The starting design is an antibody Fv that sits against helices and adjoining loops of a transcriptional regulator from Actinomycetes. All structures and binding effects described here are computed rather than measured.

Target: MDTRFAQALHALVYISETPGTASSQALAESIGTNASHVRKLTALLKQSGLVESRQGKAGFALAKPKELITLAEVYNAVYPGKKMLHVHQDPNPECPIGQHIGAVLAAAFVGLGDQLAAVLQGQSLAGLISALYRSASSTPKGNQ

Starting design: VH: EVQLVQSGAEVKKPGASVKVSCKASGYNFTASYMHWVRQAPGQGLEWMGRIYPGDGVTNYAQKFQGRVTMTRDTSISTAYMELSRLRSDDTAVYYCARDPPFYWGQGTLVTVSS VL: QSVLTQPPSVSEAPRQRVTISCSGSSSNSGRYYIHWYQQLPGKAPKLLIYYNNRRAAGVSDRFSGSKSGTSASLAISGLQSEDEADYYCAATPHRGATLVFGGGTKLTVL

Predicted structure:
């Protein structure tokens, strides 16, 4: 299972909320992955205008405020040009189902893909961060 | 480096339409909003609207609702702004601007004259 | 029409400091970010300051921005003749889609 979207969101939350240096190594340790993978993720986020390197300082900062980062932007940053739902390309043209299934599925997936995109556009990094803090403050100590 | 290169100047008659292009390079075109801003001669900057190239969803300034259409072609990293039913007071330089930080195209002069 | 008010013009002597104000309506919460642009005659706007106080790459540290509530300002220290230009503030709301420009301020270096 590709977890790139979740890892990108984790990296952005860390960069936004952690005082001190948000280096590739610190991000890798927090996410539970290696620094090479984090550098690939942060390169995609930089290419999309979501993070920036600090001039004369180590680590990363958000390139725009957390309230202005939508989950749709993060998704498109790490999956450039990728549709959320795909139709297989080469069904058997000699099968009555194979001959027609692509068009039927494409129509169904357009509607579902649009709904998923709209949900992601309606959520911000700031909203995700608020939910994180609410979860942390409402968890009883003996229940952790 | 981020670059926004716009189409050339246009002269139009009242009632016509104009379509200005903005070709982007140096960043992930689908993941960043593109704004359109105009400036009439001797006047200030006026926001017309924005498009999210990732899904094509637009938000237009109320003044332009019904006359402006913003589109994009992700295969060539190009945004478009079309303004219809042109009037003489639509004479302006039209800019595309990427969010964030705002990088601006060089501007496209559209002149509307009888 | 604009929710951002700028003085139409300001002037100051060379090597001095000038401040250009950008005020929002007193009825809103100030929940927006301010950007500042310099526009030289015949040129496209150039970003100076974004998200209230972040200086754009390549912009001199003579330029600084600040915002408190609905009041924002651009400060330019050590004024030079090359600073003579039009300056625009712009607002990006914390929530919503719009980009709103102030009316612009013409800076004259005496």
């Amino acid at each position: 299972m590709d977890t790139r979207f979740a890892q990108a969101l984790h990296a952005l939350v860390y960069i936004s909320e952690t005082p001190g240096t948000a280096s590739s190594q610190a991000l890798a340790e927090s996410i539970g992955t290696n620094a090479s993978h984090v550098r690939k993720l942060t390169a995609l986020l930089k290419q999309s205008g979501l993070v920036e390197s600090r001039q004369g300082k180590a680590g990363f900062a958000l390139a725009k405020p957390k309230e202005l980062i939508t989950l749709a932007e993060v998704y498109n940053a790490v999956y450039p040009g990728k549709k959320m739902l795909h139709v297989h390309q080469d069904p058997n043209p000699e099968c009555p189902i194979g001959q027609h299934i692509g068009a039927v599925l494409a129509a169904a997936f357009v509607g579902l893909g649009d709904q998923l995109a709209a949900v992601l556009q309606g959520q911000s990094l700031a909203g995700l961060i608020s939910a994180l803090y609410r979860s942390a403050s409402s968890t009883p100590k003996g229940n952790q | 480096e981020v670059q926004l290169v716009q189409s050339g100047a246009e002269v139009k008659k009242p009632g016509a339409s104009v379509k200005v292009s903005c070709k982007a390079s140096g960043y992930n075109f689908t993941a960043s909003y593109m704004h359109w801003v105009r400036q009439a001669p001797g006047q200030g900057l006026e926001w017309m609207g924005r498009i999210y190239p990732g899904d094509g969803v637009t938000n237009y300034a109320q003044k332009f609702q019904g006359r402006v259409t913003m589109t994009r072609d992700t295969s060539i990293s190009t945004a478009y702004m079309e303004l219809s039913r042109l009037r003489s007071d639509d004479t302006a330089v039209y800019y595309c601007a990427r969010d964030p930080p705002f990088y601006w195209g060089q501007g496209t002069l559209v002149t509307v004259s009888s | 029409q604009s929710v951002l008010t700028q003085p139409p013009s300001v002037s100051e002597a060379p090597r001095q400091r000038v401040t250009i104000s950008c005020s929002g309506s007193s009825s809103n919460s100030g929940r927006y970010y301010i950007h500042w642009y310099q526009q030289l005659p015949g040129k496209a706007p150039k970003l100076l300051i974004y998200y209230n106080n972040r200086r754009a790459a390549g912009v001199s540290d003579r330029f600084s921005g600040s915002k408190s509530g609905t009041s924002a300002s651009l400060a330019i220290s050590g004024l030079q003749s090359e600073d003579e230009a039009d300056y625009y503030c712009a607002a990006t709301p914390h929530r919503g889609a719009t980009l709103v420009f102030g009316g612009g301020t013409k800076l004259t270096v005496l």

Numbering is sequential along each chain. Antibody residues are marked heavy or light, and all others belong to the target. Heavy CDR1 lies across Gln47, Ser48 and Asn76, heavy CDR2 meets Ala72, Glu73, Asn76 and Gln121, and heavy CDR3 reaches Lys64. The light chain covers Glu52 and much of the stretch from Leu62 to Leu68. Each step edits the baseline, the best design so far.

Step 1 combines heavy S32D with light Y51L. The serine hydrogen-bonds to the Ser48 backbone, and the tyrosine rests against Lys64, Pro65 and Leu68. The pair is predicted to weaken binding greatly. No reliable pose emerges; a carboxylate may suit that backbone poorly, or leucine may cover less surface than the ring.

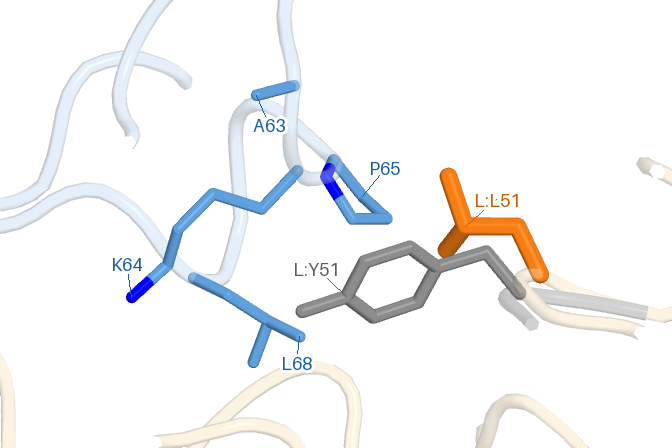
Light Y51L overlaid on the baseline pose, with the old side chain gray, the new one orange, and target Ala63, Lys64, Pro65 and Leu68 blue. Each close-up shows one of several predicted models, with close polar atoms joined by dashes; some don't hold up in repeat predictions, and the text doesn't count them.

Step 2 makes heavy Y52W and light P93M. The tyrosine contacts Glu73 and hydrogen-bonds to Asn76 and the Ala72 backbone, while the proline grazes Leu68. In the prediction, the variant binds far less strongly than the baseline. Its placement is uncertain, and either larger side chain could crowd the interface.

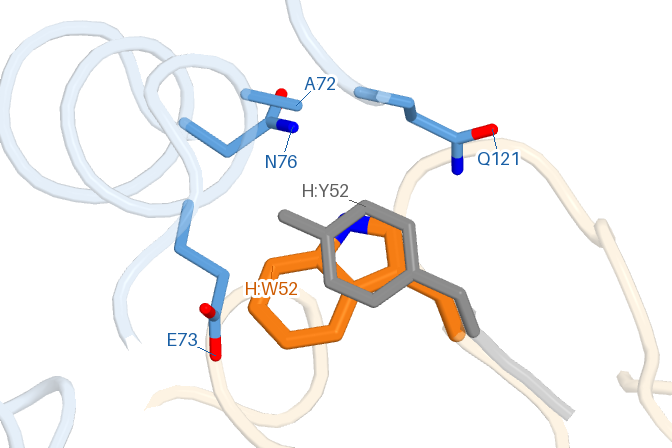
Heavy Y52W on the baseline pose, with target Ala72, Glu73, Asn76 and Gln121.

Step 3, light Y33I/Y51A, replaces two tyrosines lying against Pro65 and Leu68. The first also hydrogen-bonds to Glu67, and the second contacts Lys64. Modelled with the target, the variant appears a much weaker binder. It has no dependable pose, plausibly because this nonpolar patch loses its aromatic cover.

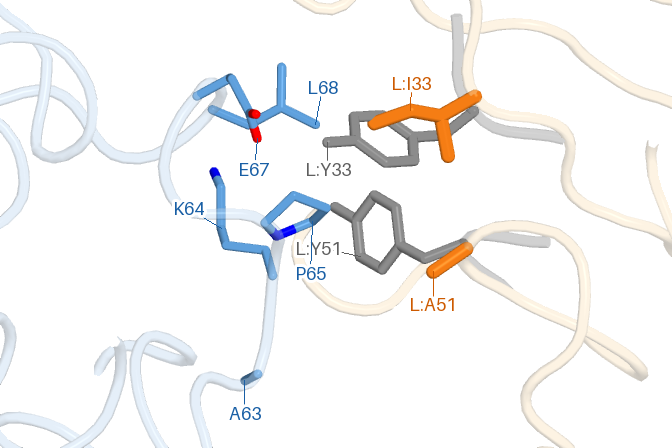
Light Y33I/Y51A on the baseline pose, with target Ala63, Lys64, Pro65, Glu67 and Leu68.

Step 4, heavy Y52F/D99E, removes the hydroxyl from the tyrosine bonded to Ala72 and Asn76 and lengthens the aspartate salt-bridged to Lys64. Predicted binding goes up, and both edits enter the baseline. Heavy Phe52 nestles against Ala72, Glu73, Asn76 and Gln121, whereas heavy Glu99 only brushes Lys64. Ring packing may matter more here than the lost polar bonds, though neither edit is tested alone.

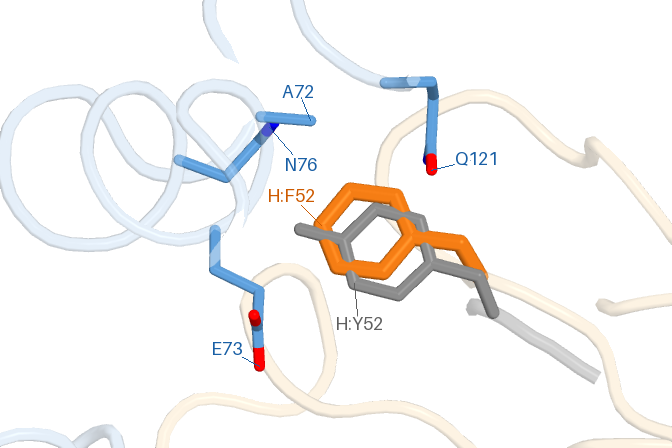
Heavy Y52F with target Ala72, Glu73, Asn76 and Gln121.

Step 5 joins heavy E99T to light Y33S/R54Q. The glutamate brushes Lys64, and the tyrosine meets Pro65, Glu67 and Leu68. The arginine forms a salt bridge with Glu52 and hydrogen-bonds to the Leu62 and Ala63 backbone. These edits are predicted to be highly detrimental. No clear pose results, perhaps because a ring and a charge pair disappear together.

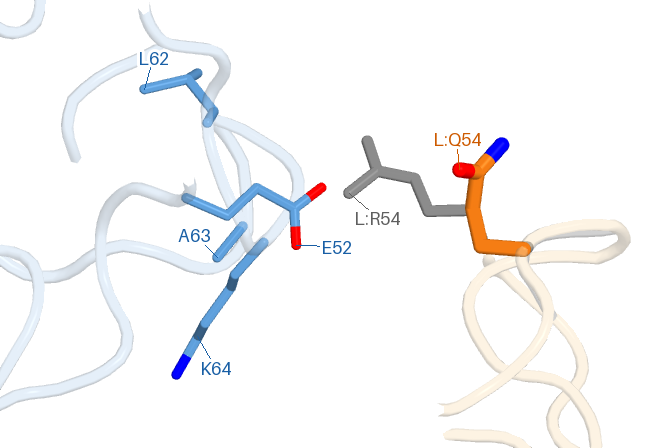
Light R54Q on the baseline pose, with target Glu52, Leu62, Ala63 and Lys64.

Step 6 is heavy Y33L/F52L. The tyrosine touches Thr70 and Glu73 and hydrogen-bonds to Gln121, while the phenylalanine covers Ala72, Glu73, Asn76 and Gln121. The variant is expected to bind much less tightly than the baseline. Its contacts are unresolved, but branched leucines may fit this helical surface less well than flat rings.

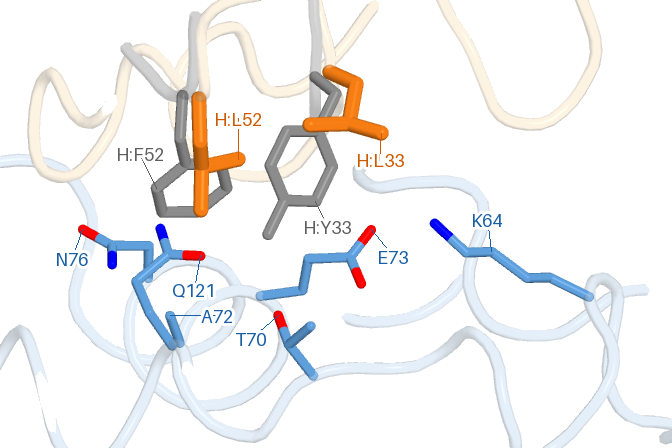
Heavy Y33L/F52L on the baseline pose, with target Lys64, Thr70, Ala72, Glu73, Asn76 and Gln121.

Step 7 pairs heavy G54R, at a glycine skimming Asn76, with light R54Q, at the arginine bridging to Glu52. Together they sharply weaken predicted binding. The complex is poorly defined; added bulk in the heavy loop and loss of the salt bridge are both possible causes.

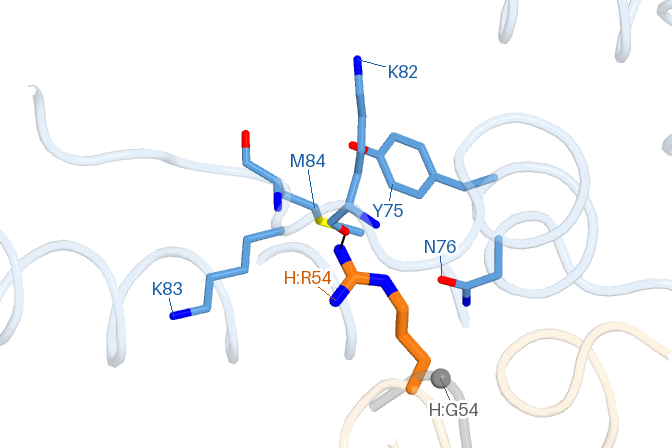
Heavy G54R with target Tyr75, Asn76, Lys82, Lys83 and Met84.

Step 8 makes heavy Y27S/G54N and light P93Y, at residues in marginal contact with Gln47, Asn76 and Leu68, respectively. Computed binding is far weaker than for the baseline. There is no trustworthy pose, and such slight contacts do not explain the loss. The original residues may instead maintain loop shape.

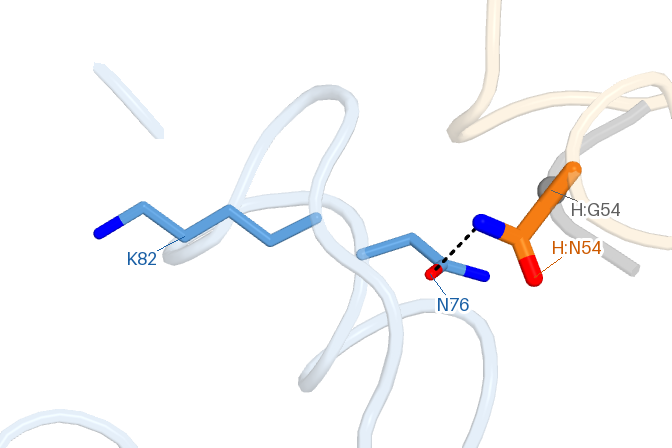
Heavy G54N with target Asn76 and Lys82.

Step 9 is heavy N28H/A31F/F52L. The asparagine hydrogen-bonds to Gln47, Ser48 and Asn76, the alanine sits against Asn76 and Ala77, and the phenylalanine covers the surface around Glu73. The modelled variant looks a far weaker binder. It cannot be placed reliably, possibly because larger residues disrupt the fit of heavy CDR1 or because the heavy Phe52 ring is again missing.

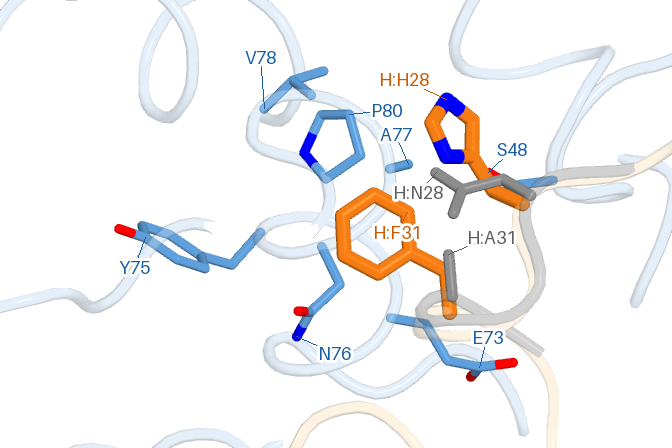
Heavy N28H/A31F on the baseline pose, with target Ser48, Glu73, Tyr75, Asn76, Ala77, Val78 and Pro80.

Step 10 combines heavy Y33N with light G30D/R54K. The tyrosine contacts Thr70, Glu73 and Gln121, the glycine has no lasting contact, and the arginine engages Glu52, Leu62 and Ala63. Predicted binding rises, and all three edits are carried forward. Light Lys54 keeps the Glu52 salt bridge without the backbone bonds, suggesting that positive charge suffices there. Heavy Asn33 just reaches Glu73 and light Asp30 has no steady partner, so the contacts leave the gain unexplained.

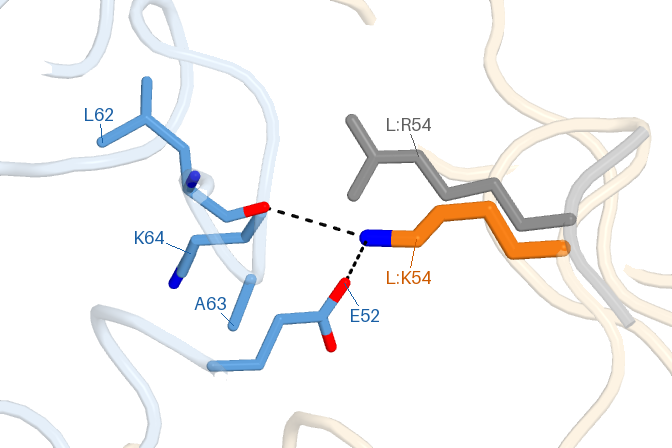
Light R54K with target Glu52, Leu62, Ala63 and Lys64.

Step 11 makes heavy N28T/F52Y and light K54Q. The asparagine bonds to Gln47, Ser48 and Asn76, the phenylalanine lies on Ala72, Glu73 and Asn76, and the lysine pairs with Glu52. The combination is predicted to harm binding severely, and no firm pose is found. Since the starting design accommodates heavy Tyr52, the other two edits seem likelier causes.

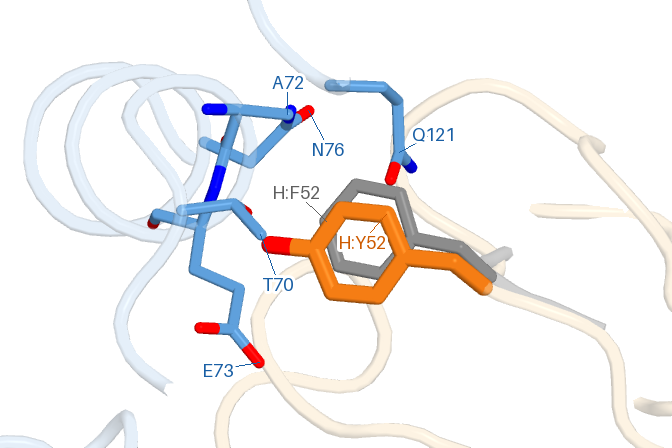
Heavy F52Y on the baseline pose, with target Thr70, Ala72, Glu73, Asn76 and Gln121.

Step 12 introduces heavy V57T and light Y51T. The valine leans on Gln121, and the tyrosine on Lys64, Pro65 and Leu68. The variant is expected to bind far less tightly than the baseline. Its pose is unreliable, as with each earlier replacement of light Tyr51, which suggests that smaller side chains cannot stand in for this ring.

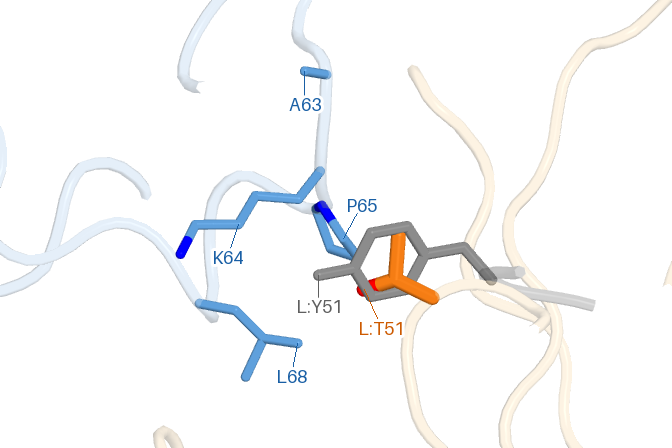
Light Y51T with target Ala63, Lys64, Pro65 and Leu68.

Step 13 pairs heavy Y27S with light Y33E. The heavy tyrosine grazes Gln47, while the light one covers Pro65 and Leu68 and hydrogen-bonds to Glu67. The edits greatly weaken computed binding. New contacts cannot be assigned, but glutamate would probably give up ring packing and bring a like charge near Glu67.

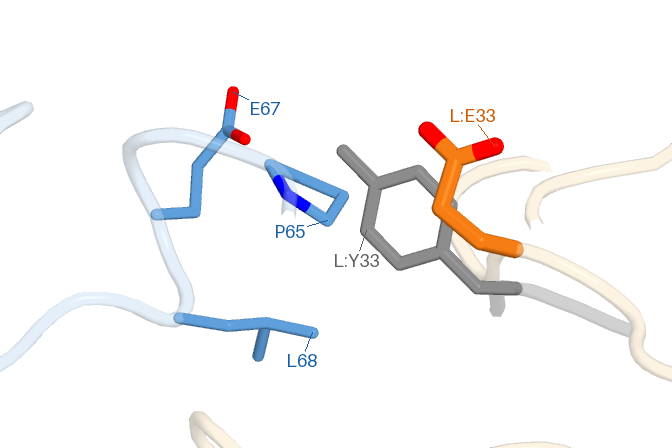
Light Y33E on the baseline pose, with target Pro65, Glu67 and Leu68.

Step 14 joins heavy R50S/P100Y to light K54G. The arginine scarcely reaches Gln121, the proline has no persistent contact, and the lysine bridges to Glu52. As modelled, the variant binds much less strongly than the baseline. It lacks a well-defined pose, which could reflect the missing salt bridge or a reshaped heavy CDR3.

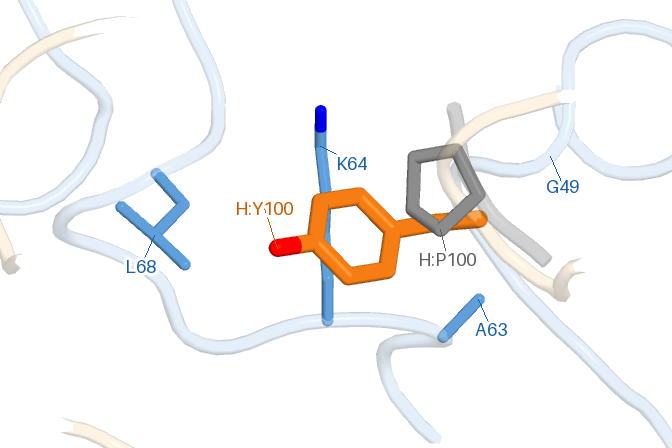
Heavy P100Y with target Gly49, Ala63, Lys64 and Leu68.

Step 15 is heavy F52I/D55S. The phenylalanine contacts Ala72, Glu73 and Asn76, and the aspartate touches Ala117 and hydrogen-bonds to Gln121. In the model, the variant seems a much poorer binder. Its placement is doubtful; heavy CDR2 may lose its hold on both helical patches at once.

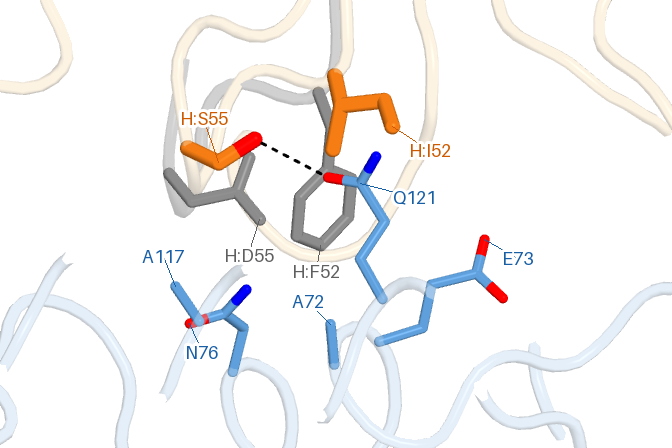
Heavy F52I/D55S with target Ala72, Glu73, Asn76, Ala117 and Gln121.

Step 16, heavy R50D/D55R, swaps the charges of the arginine skimming Gln121 and the aspartate contacting Ala117 and Gln121. Predicted binding falls steeply. No convincing pose emerges, perhaps because a long, positive arginine cannot reproduce the fit of the short aspartate.

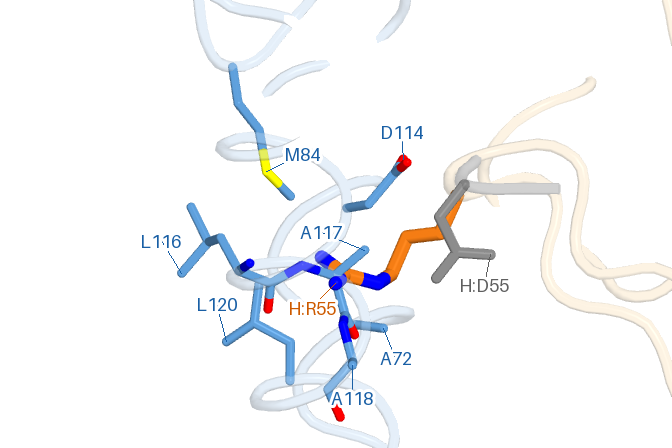
Heavy D55R on the baseline pose, with target Ala72, Met84, Asp114, Leu116, Ala117, Ala118 and Leu120.

Step 17, heavy E99D/F102K, changes the glutamate brushing Lys64 and a phenylalanine without steady target contact. The pair is predicted to benefit binding and is kept. Heavy Asp99 regains the Lys64 salt bridge, despite lying near the like-charged Glu73, while heavy Lys102 makes no lasting contact. Elsewhere, heavy Ala31 gains contact with Ser48 and light Thr92 loses its packing against Leu68. The bridge may help, but step 4 improves while losing it, so its share cannot be separated from that of heavy F102K.

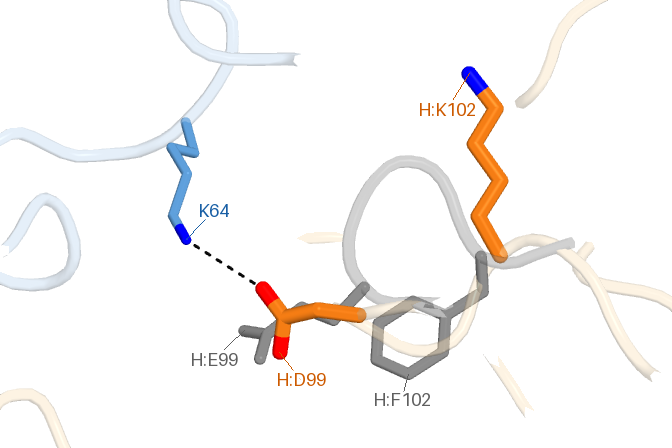
Heavy E99D/F102K with target Lys64.

The step 17 design is the best overall, with a confidently modelled interface and far better predicted binding than the start. It carries heavy Y33N/Y52F/F102K and light G30D/R54K.

Final design: VH: EVQLVQSGAEVKKPGASVKVSCKASGYNFTASNMHWVRQAPGQGLEWMGRIFPGDGVTNYAQKFQGRVTMTRDTSISTAYMELSRLRSDDTAVYYCARDPPKYWGQGTLVTVSS VL: QSVLTQPPSVSEAPRQRVTISCSGSSSNSDRYYIHWYQQLPGKAPKLLIYYNNKRAAGVSDRFSGSKSGTSASLAISGLQSEDEADYYCAATPHRGATLVFGGGTKLTVL

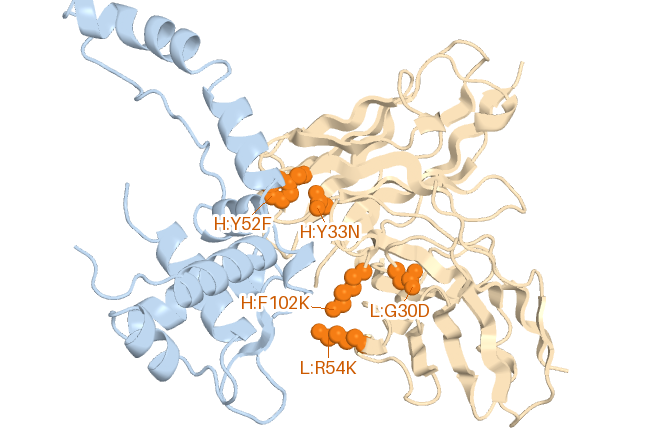
The final complex, with the target pale blue, the binder pale orange and side chains that differ from the start as orange spheres.

Because edits always come in groups, preferences at single positions are inferences. On the light chain, the predictions favor tyrosines at 33 and 51 over target Pro65 and Leu68, and a positive residue at 54 facing Glu52. On the heavy chain, they favor phenylalanine at 52 against Ala72, Glu73 and Asn76, aspartate at 55 and valine at 57 beside Gln121, and an acidic residue at 99 near Lys64. Compact heavy Asn28, Ala31 and Ser32 complete the interface around Ser48 and Asn76.

The predictions disfavor combinations that remove either light tyrosine, neutralize light 54, or put an aliphatic residue or tryptophan at heavy 52. They also disfavor those that enlarge heavy Gly54, heavy Pro100 or light Pro93, even though these residues have little contact with the target.